# Design review: an antibody Fv against sensory rhodopsin transducer

Target, sensory rhodopsin transducer: MEAYGEKVWLIPDAYFPTYSSGRFPSHEAVCLLNTGERDANVELTLFFEEREPLTGFCVTCPAARTRHVRMDQLKSEEGHGIPAGVPYSILVQSDIPIVVQYSRMDTTQAEMALMTTMAYQGNGNGR

Starting Fv: VH: EVQLVQSGAEVKKPGESLKISCKGSGYTFTDYVIAWVRQMPGKGLEWMGMINLLWSYTRYSPSFQGQVTISADKSITTAYLQWSSLKASDTAMYYCARGDLFDPSRFDYWGQGTLVTVSS VL: DIVMTQTPLSSPVTLGQPASISCRSSQSLDRPFIKPRLSWLQQRPGQPPRLLIYKVSDRASGVPDRFSGSGAGTDFTLKISRVEAEDVGVYYCMQGHKLPYTFGGGTKVEIK

In silico complex, binder last:
């Protein structure tokens, strides 16, 4: 019996702000939902405009749980963090079907900006 | 003019401590990693570990975990390799190398090496 | 740990003739979206190592075009199209696919 969702998800526009104003820190989250009966092993690959992709960002989402991955706290197996202040894209790959949402809060100025979107399905119909 | 300049040769006795240095110049120090590589007399190369200054992480080869300490001082653009208690088997040439941030195994610049001799 | 096996151990070569060095890994270095992290280093007598080739086939800055790399999976090759006197030394392959990074045992290139 398979979980709901897909094994491949794409987030074309991500950006980690380097500065926060006020009480709420700027941050991004990649939110995972695992409706399955076993843990999901998830790998994120980051794509850049002028640099080779950065790989090795592995996370686990336990069975029947959600996991909210803070991109500002994420490290690869080799110890790399996300380069701050540059735009990037995220490929999310899971060994079982999951559902992926992306959100970003920018508090670099008093006029806070919040964005959230479902990730694009990598095996989606019609495209 | 990227340069990695290592501290001079050392002659030590077993049980003594040692800290050797690798000073980087001609580039933004925190944009790269510094790796340490051992070459025992007449032998090949062994990756000991690395320090990533941008994200403040250190990684060690299992063979060297707990045997050495890798550290750095960003204010003087210098990385260090340190032993708390040297053994005769630590006799070797030690190189530092600059690794690319996106591929830390790409060692594009190397220090001149520091010869460490440990004998009674 | 990934074991890197180089052949030959020694490669005596007539000046101006080609040389070819093989490197085999104990597991595939293939990854999606990036070239394999397979490098070639040169260590001239009495000198530190020098990067020649990275990502299988990309020449490092200042490396002459007589050096070329190729391969995929577990099998990689460094070629020197015309060996010059300055090419004498030991050549190492190295993988950056998984920690700990590991080197091949080295191939000594010498003029006969």
């Amino acid at each position: 019996m398979e979980a709901y969702g897909e094994k491949v998800w794409l987030i074309p526009d991500a950006y980690f702000p380097t500065y926060s104003s006020g009480r709420f820190p700027s941050h991004e989250a990649v939110c995972l939902l695992n409706t399955g009966e076993r843990d999901a092993n998830v790998e994120l690959t980051l794509f850049f405009e002028e640099r080779e992709p950065l790989t090795g960002f592995c996370v686990t989402c336990p069975a029947a749980r959600t996991r909210h991955v803070r991109m500002d706290q994420l490290k690869s197996e080799e110890g790399h963090g996300i380069p701050a202040g540059v735009p990037y894209s995220i490929l999310v790959q899971s060994d079982i079907p999951i559902v992926v949402q992306y959100s970003r809060m920018d508090t670099t100025q008093a006029e806070m900006a919040l964005m959230t979107t479902m990730a694009y399905q990598g095996n989606g119909n019609g495209r | 003019e990227v340069q990695l300049v290592q501290s001079g040769a050392e002659v030590k006795k077993p049980g003594e401590s040692l800290k050797i240095s690798c000073k980087g110049s001609g580039y933004t120090f925190t944009d790269y990693v510094i790796a340490w590589v051992r070459q025992m007399p007449g032998k090949g190369l062994e990756w000991m570990g690395m320090i990533n200054l941008l994200w403040s992480y250190t990684r060690y080869s299992p063979s060297f975990q707990g045997q050495v300490t890798i550290s750095a001082d960003k204010s003087i653009t210098t990385a260090y390799l340190q032993w708390s208690s040297l053994k005769a088997s630590d006799t070797a040439m030690y190189y530092c190398a600059r690794g690319d941030l996106f591929d830390p195994s790409r060692f594009d610049y190397w220090g001149q090496g520091t010869l460490v001799t440990v004998s009674s | 740990d990934i074991v890197m096996t180089q052949t030959p151990l020694s490669s005596p070569v007539t000046l101006g003739q080609p040389a070819s060095i093989s490197c085999r890994s104990s597991q595939s270095l293939d990854r999606p979206f990036i070239k394999p992290r397979l490098s070639w280093l040169q260590q001239r007598p009495g000198q530190p190592p020098r990067l020649l080739i990275y990502k299988v086939s990309d020449r490092a800055s200042g490396v002459p075009d007589r050096f070329s790399g190729s391969g995929a999976g577990t099998d990689f090759t460094l070629k020197i199209s015309r060996v010059e006197a300055e090419d004498v030394g030991v050549y190492y392959c190295m993988q950056g696919h998984k920690l700990p990074y590991t080197f091949g045992g080295g191939t000594k290139v010498e003029i006969k």

The site consisted mainly of two target loops and neighboring strand residues. On one loop, Glu78 met light Arg37 and light Tyr101, while His80 lay against heavy Trp55 and heavy Pro104. On the other, Arg51 and Leu54 met heavy Phe102, and Glu52 paired with light Lys55. The strands presented Phe47 and Leu91 to light Phe33.

Antibody residues are marked heavy or light, and unmarked residues belong to the target. Numbering is sequential along each chain. All structures and binding effects came from computation, not measurement.

## 1. Heavy proline 104 to lysine

Predicted binding after swapping heavy proline 104 to lysine was worse than that of the parent, the best design so far. The CDR-H3 proline had rested against target His80. The mutant could not be placed reliably, so its contacts were unknown, but a flexible, charged chain may have replaced the rigid ring poorly.

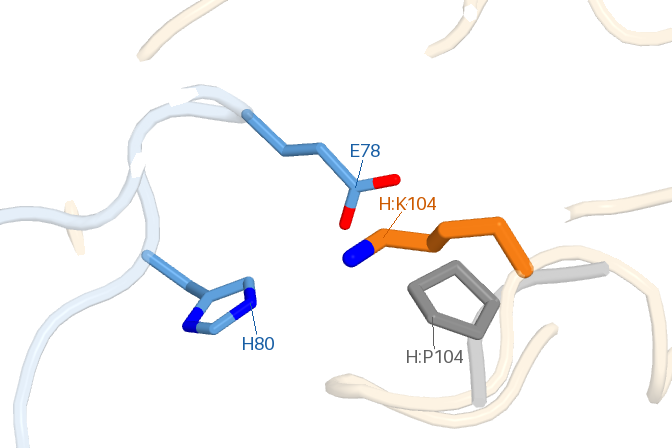
Heavy proline 104 (gray) to lysine (orange), with target Glu78 and His80 (blue). Throughout, dashed lines are the polar contacts of just the one model drawn; some don't hold up in repeat predictions, and the text doesn't count them.

## 2. Heavy proline 104 to leucine

As far as modelled binding went, heavy proline 104 to leucine was detrimental. Again no dependable complex emerged. Since leucine is also nonpolar, the loss suggested that proline offered something beyond hydrophobicity, perhaps its fit against target His80 or its restraint of the backbone. Proline stayed.

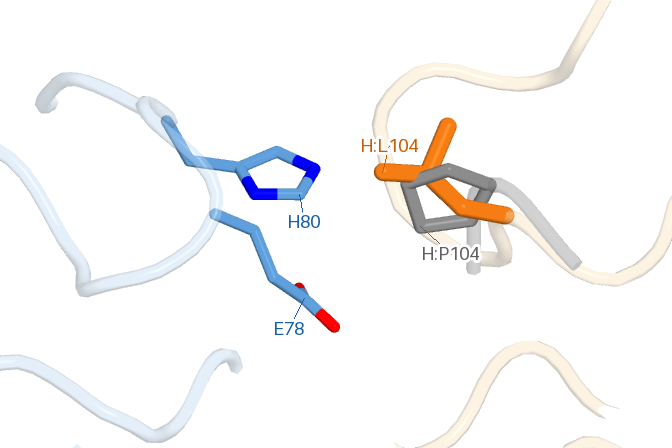
Heavy proline 104 to leucine, with target Glu78 and His80.

## 3. Heavy positions 55, 58 and 106

Heavy tryptophan 55 to tyrosine, heavy threonine 58 to isoleucine and heavy arginine 106 to lysine together had essentially no predicted effect. In CDR-H2, the tyrosine preserved tryptophan's packing against target Lys75, His80 and Gly81 and added a hydrogen bond to the Gly81 backbone. The other two positions made no lasting contact before or after, and heavy Arg59 lost its packing against target Glu78. The parent was retained.

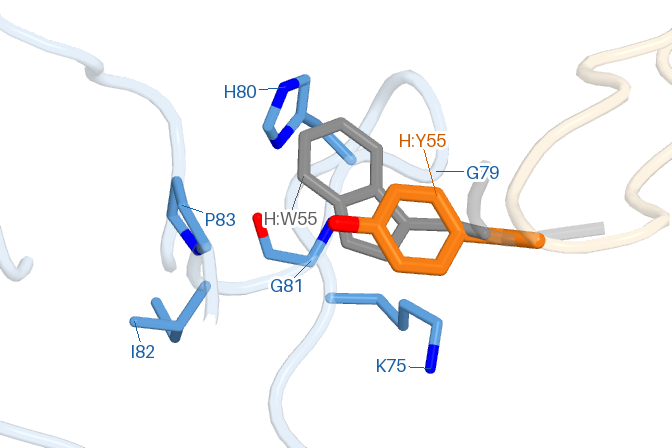
Heavy tryptophan 55 to tyrosine, with target Lys75, His80 and Gly81.

## 4. Heavy position 102, light positions 31 and 101

I'd call the combination of heavy phenylalanine 102 to glutamate, light arginine 31 to lysine and light tyrosine 101 to leucine a loser for predicted binding, by a wide margin. The phenylalanine had covered target Arg51, Leu54 and Pro83, while the arginine and tyrosine had hydrogen-bonded to target Thr55 and Glu78, respectively. With no trustworthy structure for this discarded mutant, blame could not be divided among the swaps.

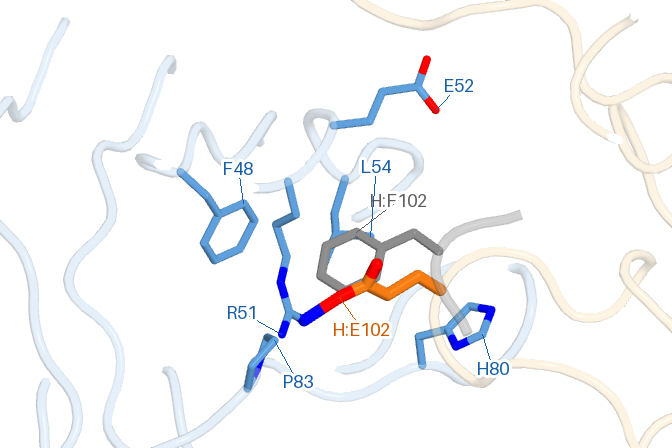
Heavy phenylalanine 102 to glutamate, with target Arg51, Glu52, Leu54 and Pro83.

## 5. Heavy phenylalanine 102 to leucine

With heavy phenylalanine 102 to leucine applied, expected binding was reduced, and the parent stood. How the mutant sat on the target was uncertain. A broad, flat ring plausibly spanned target Arg51, Leu54 and Pro83 better than a smaller, branched side chain could.

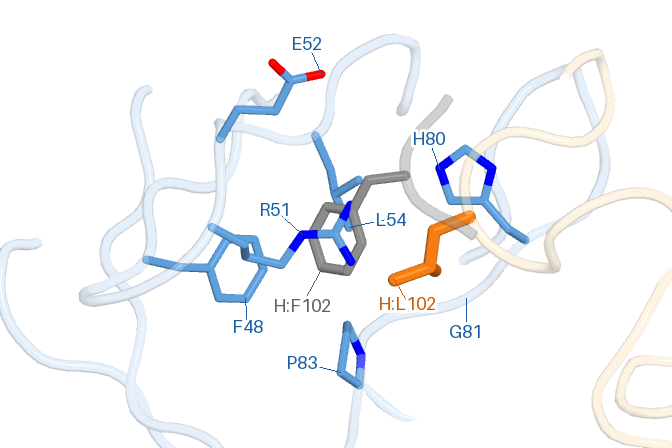
Heavy phenylalanine 102 to leucine, with target Phe48, Arg51, Leu54 and Pro83.

## 6. Light arginine 37 to tyrosine

Computed binding after swapping light arginine 37 to tyrosine was far worse than the parent's. This CDR-L1 arginine had formed a salt bridge with target Glu78, which a neutral tyrosine cannot do. No credible arrangement was found for the mutant, but lost charge pairing was a likely cause. Arginine stayed.

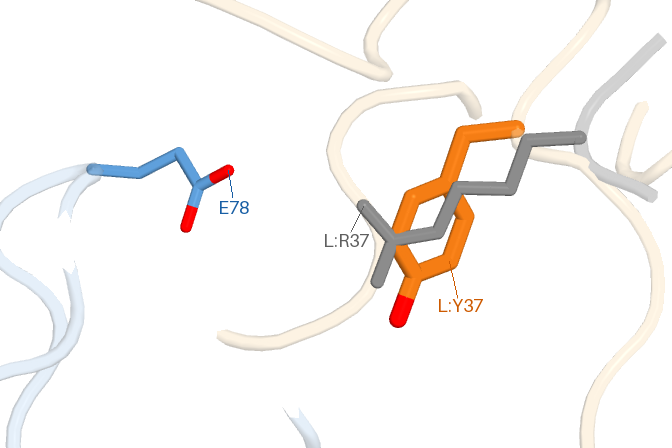
Light arginine 37 to tyrosine, with target Glu78.

## 7. Heavy positions 56, 102 and 106

For predicted binding, heavy serine 56 to aspartate, heavy phenylalanine 102 to aspartate and heavy arginine 106 to tyrosine were jointly detrimental and were dropped. Heavy Asp102 formed a salt bridge with target Arg51 and a hydrogen bond with His80, keeping the Leu54 contact but losing Pro83. Heavy positions 56 and 106 still had no stable contact. The new polar bonds may not have repaid the cost of removing a ring and stripping water from a carboxylate, although that swap was not tested alone.

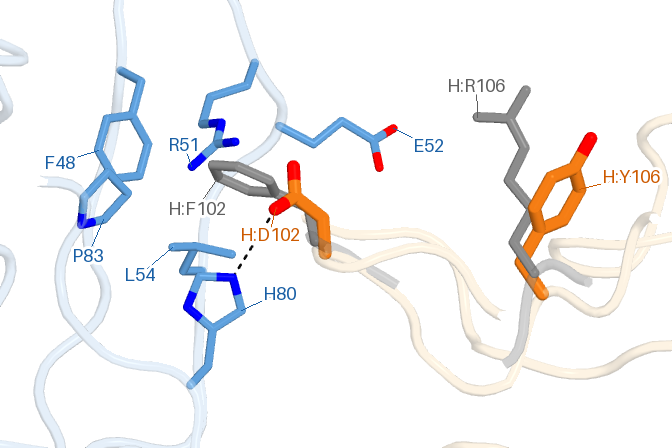
Heavy phenylalanine 102 to aspartate and heavy arginine 106 to tyrosine, with target Arg51, Leu54 and His80.

## 8. Heavy position 57, light positions 37 and 99

Heavy tyrosine 57 to aspartate, light arginine 37 to lysine and light leucine 99 to phenylalanine had no clear net effect on modelled binding. Heavy Asp57 traded packing against target Lys75 and Gly79 for a salt bridge to Lys75. Light Lys37 kept the Glu78 bridge and hydrogen-bonded to His80. Light Phe99 exchanged Glu78 packing for Gly79 packing and a backbone hydrogen bond with Glu77.

Heavy Arg59, however, lost its Glu77 and Glu78 contacts and, while bonding to the Gly79 backbone, approached the like-charged Lys75. Gains and losses apparently cancelled, and the parent remained.

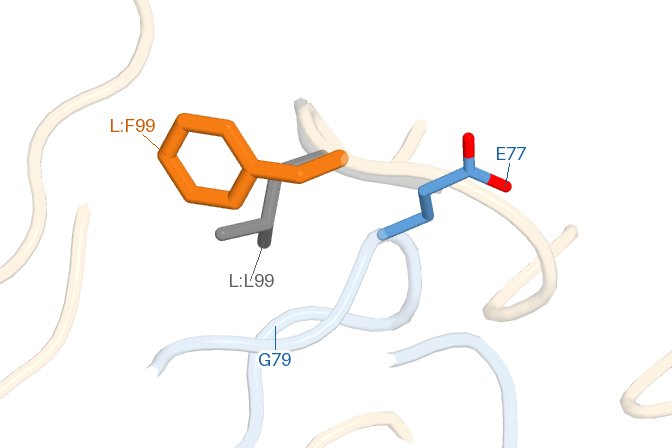
Light leucine 99 to phenylalanine, with the old binder laid onto the new pose beside target Glu77 and Gly79.

## 9. Heavy position 52, light positions 31 and 33

I'd call the mutant with heavy asparagine 52 to leucine, light arginine 31 to lysine and light phenylalanine 33 to tyrosine a predicted winner, and it became the parent. Heavy Leu52 packed against target Gly79 and His80, which asparagine had only grazed. Light Lys31 lost arginine's hydrogen bond to Thr55, and light Tyr33 held Phe47 and Leu91 but released Pro53.

Target Glu52 gained contact with heavy Phe102 and a salt bridge with light Arg37, though the like-charged heavy Asp103 also drew near. The leucine's fuller packing may have helped, but no mutant isolated it.

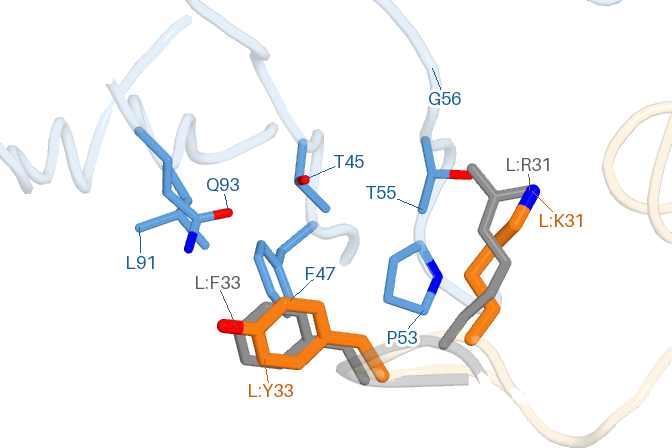
Light phenylalanine 33 to tyrosine and light arginine 31 to lysine, with target Phe47, Pro53, Thr55 and Leu91.

## 10. Heavy positions 50 and 54, light position 37

With heavy methionine 50 to lysine, heavy leucine 54 to tyrosine and light arginine 37 to lysine applied, predicted binding was reduced. Heavy Lys50 made a salt bridge and a backbone hydrogen bond with target Glu78, which methionine had only brushed. Heavy Tyr54 just reached target Ala84, whereas leucine had made no consistent contact. Light Lys37 lost both of arginine's bridges, to Glu52 and Glu78, which may have outweighed the gains. None of these swaps was kept.

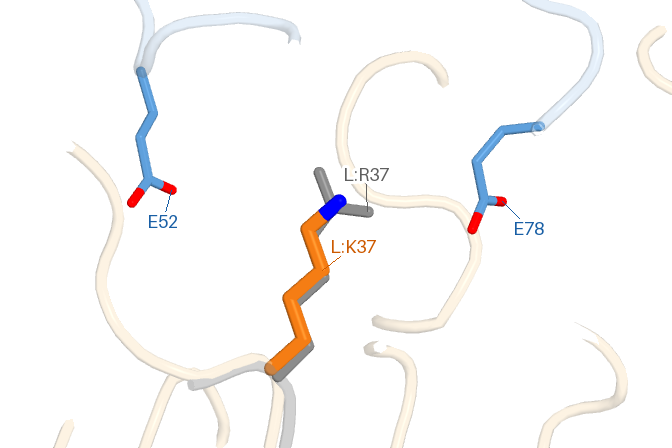
Light arginine 37 to lysine, with target Glu52 and Glu78.

## 11. Light lysine 31 to asparagine

Expected binding after swapping light lysine 31 to asparagine was on par with the parent's. Both side chains only skimmed target Thr55, suggesting that this CDR-L1 position contributed little in this parent. Lysine stayed.

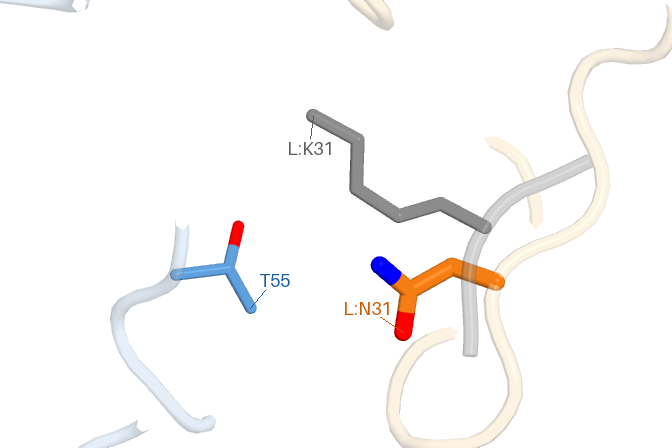
Light lysine 31 to asparagine, with target Thr55.

## 12. Heavy methionine 50 to asparagine

As far as computed binding went, heavy methionine 50 to asparagine was detrimental. The faint contact with target Glu78 disappeared, as did the packing of heavy Phe102 against Glu52. These small changes did not fully explain the loss. Methionine, which was retained, may have supported the surrounding antibody loops.

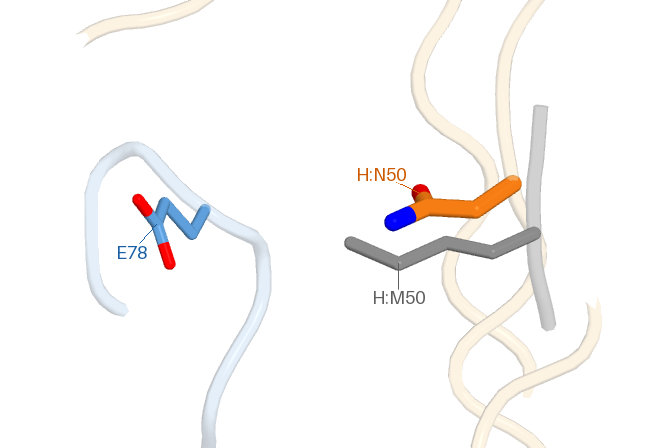
Heavy methionine 50 to asparagine, with target Glu78.

## 13. Heavy tyrosine 57 to asparagine

Heavy tyrosine 57 to asparagine was strongly favorable for predicted binding, and this mutant became the parent. The CDR-H2 asparagine preserved packing against target Lys75 and Gly79 and added a hydrogen bond to the Gly79 backbone. Heavy Arg59 gained another to the Ser76 backbone. Target Glu52 lost its bridge with light Arg37 but was also relieved of the nearby heavy Asp103. Glycine leaves its backbone accessible, and the short amide probably let the two loops fit more closely.

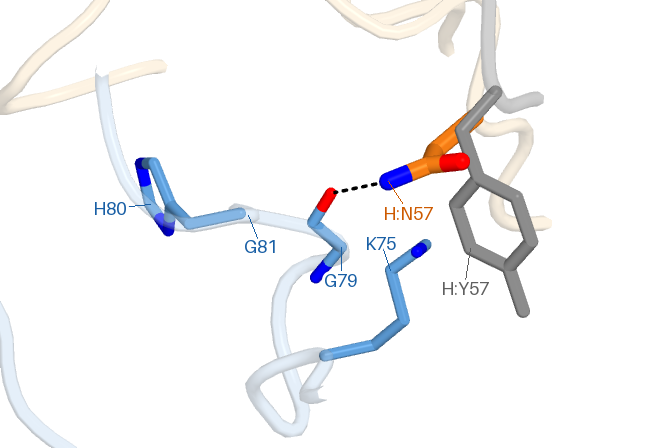
Heavy tyrosine 57 to asparagine, with target Lys75, Gly79, His80 and Gly81.

## 14. Heavy tryptophan 55 to threonine

I'd call heavy tryptophan 55 to threonine a big loser for modelled binding. In this parent, tryptophan lay across target His80, Gly81, Ile82 and Pro83 and hydrogen-bonded to the Ile82 backbone. Threonine managed only a glancing contact with Gly79. Given the earlier tolerance of tyrosine alongside other swaps, the position seemed to need a large aromatic surface. Tryptophan stayed.

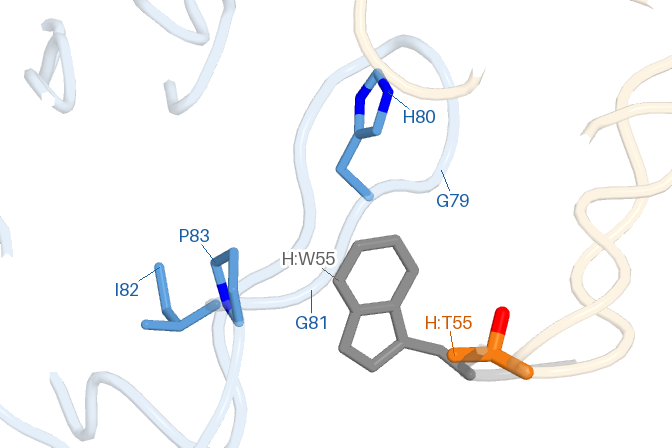
Heavy tryptophan 55 to threonine, with target Gly79 through Pro83.

## 15. Heavy proline 104 to asparagine

With heavy proline 104 to asparagine applied, expected binding was greatly reduced, and the parent stood. Asparagine replaced packing against target His80 with hydrogen bonds to Glu78 and His80. Light Arg37 regained its Glu52 bridge, but heavy Asp100 lost a bridge to Arg51 and heavy Phe102 came off Glu52. Charged, nonpolar and polar replacements had all fared worse, suggesting that proline held CDR-H3 in a useful shape.

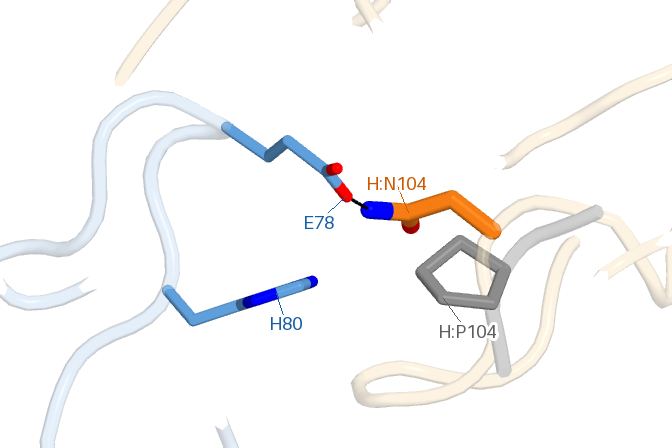
Heavy proline 104 to asparagine, with target Glu78 and His80.

## The final design

The best design was mutant 13, predicted to bind far better than the start, with a confidently modelled interface. It carried heavy asparagine 52 to leucine, heavy tyrosine 57 to asparagine, light arginine 31 to lysine and light phenylalanine 33 to tyrosine.

Final Fv: VH: EVQLVQSGAEVKKPGESLKISCKGSGYTFTDYVIAWVRQMPGKGLEWMGMILLLWSNTRYSPSFQGQVTISADKSITTAYLQWSSLKASDTAMYYCARGDLFDPSRFDYWGQGTLVTVSS VL: DIVMTQTPLSSPVTLGQPASISCRSSQSLDKPYIKPRLSWLQQRPGQPPRLLIYKVSDRASGVPDRFSGSGAGTDFTLKISRVEAEDVGVYYCMQGHKLPYTFGGGTKVEIK

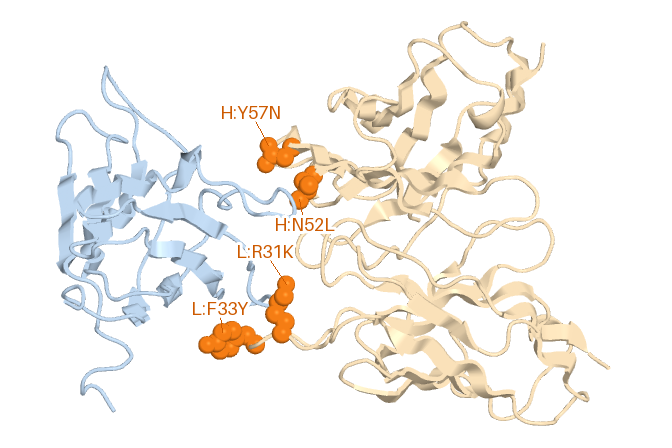
The final complex, with the target pale blue, the binder pale orange and the changed side chains as orange spheres.

## What the target wanted

The predictions favored a close fit to the target loop from Lys75 to Pro83: a short amide at heavy 57, a large aromatic at heavy 55, and proline at heavy 104 against His80, with heavy Arg59 bonding to the loop's backbone. They also favored a positive side chain at light 37 that reached target Glu78, an aromatic at heavy 102 over Arg51 and Leu54, and methionine at heavy 50. Heavy Leu52 and light Tyr33 were supported only as part of a group, while light 31 appeared tolerant.

The predictions argued against shrinking the aromatics at heavy 55 and 102 to small or aliphatic side chains, removing the charge at light 37, or replacing heavy Pro104. Extra polar bonds were no guarantee of improvement, and the largest predicted gain came where backbone hydrogen bonds were added with the existing packing intact.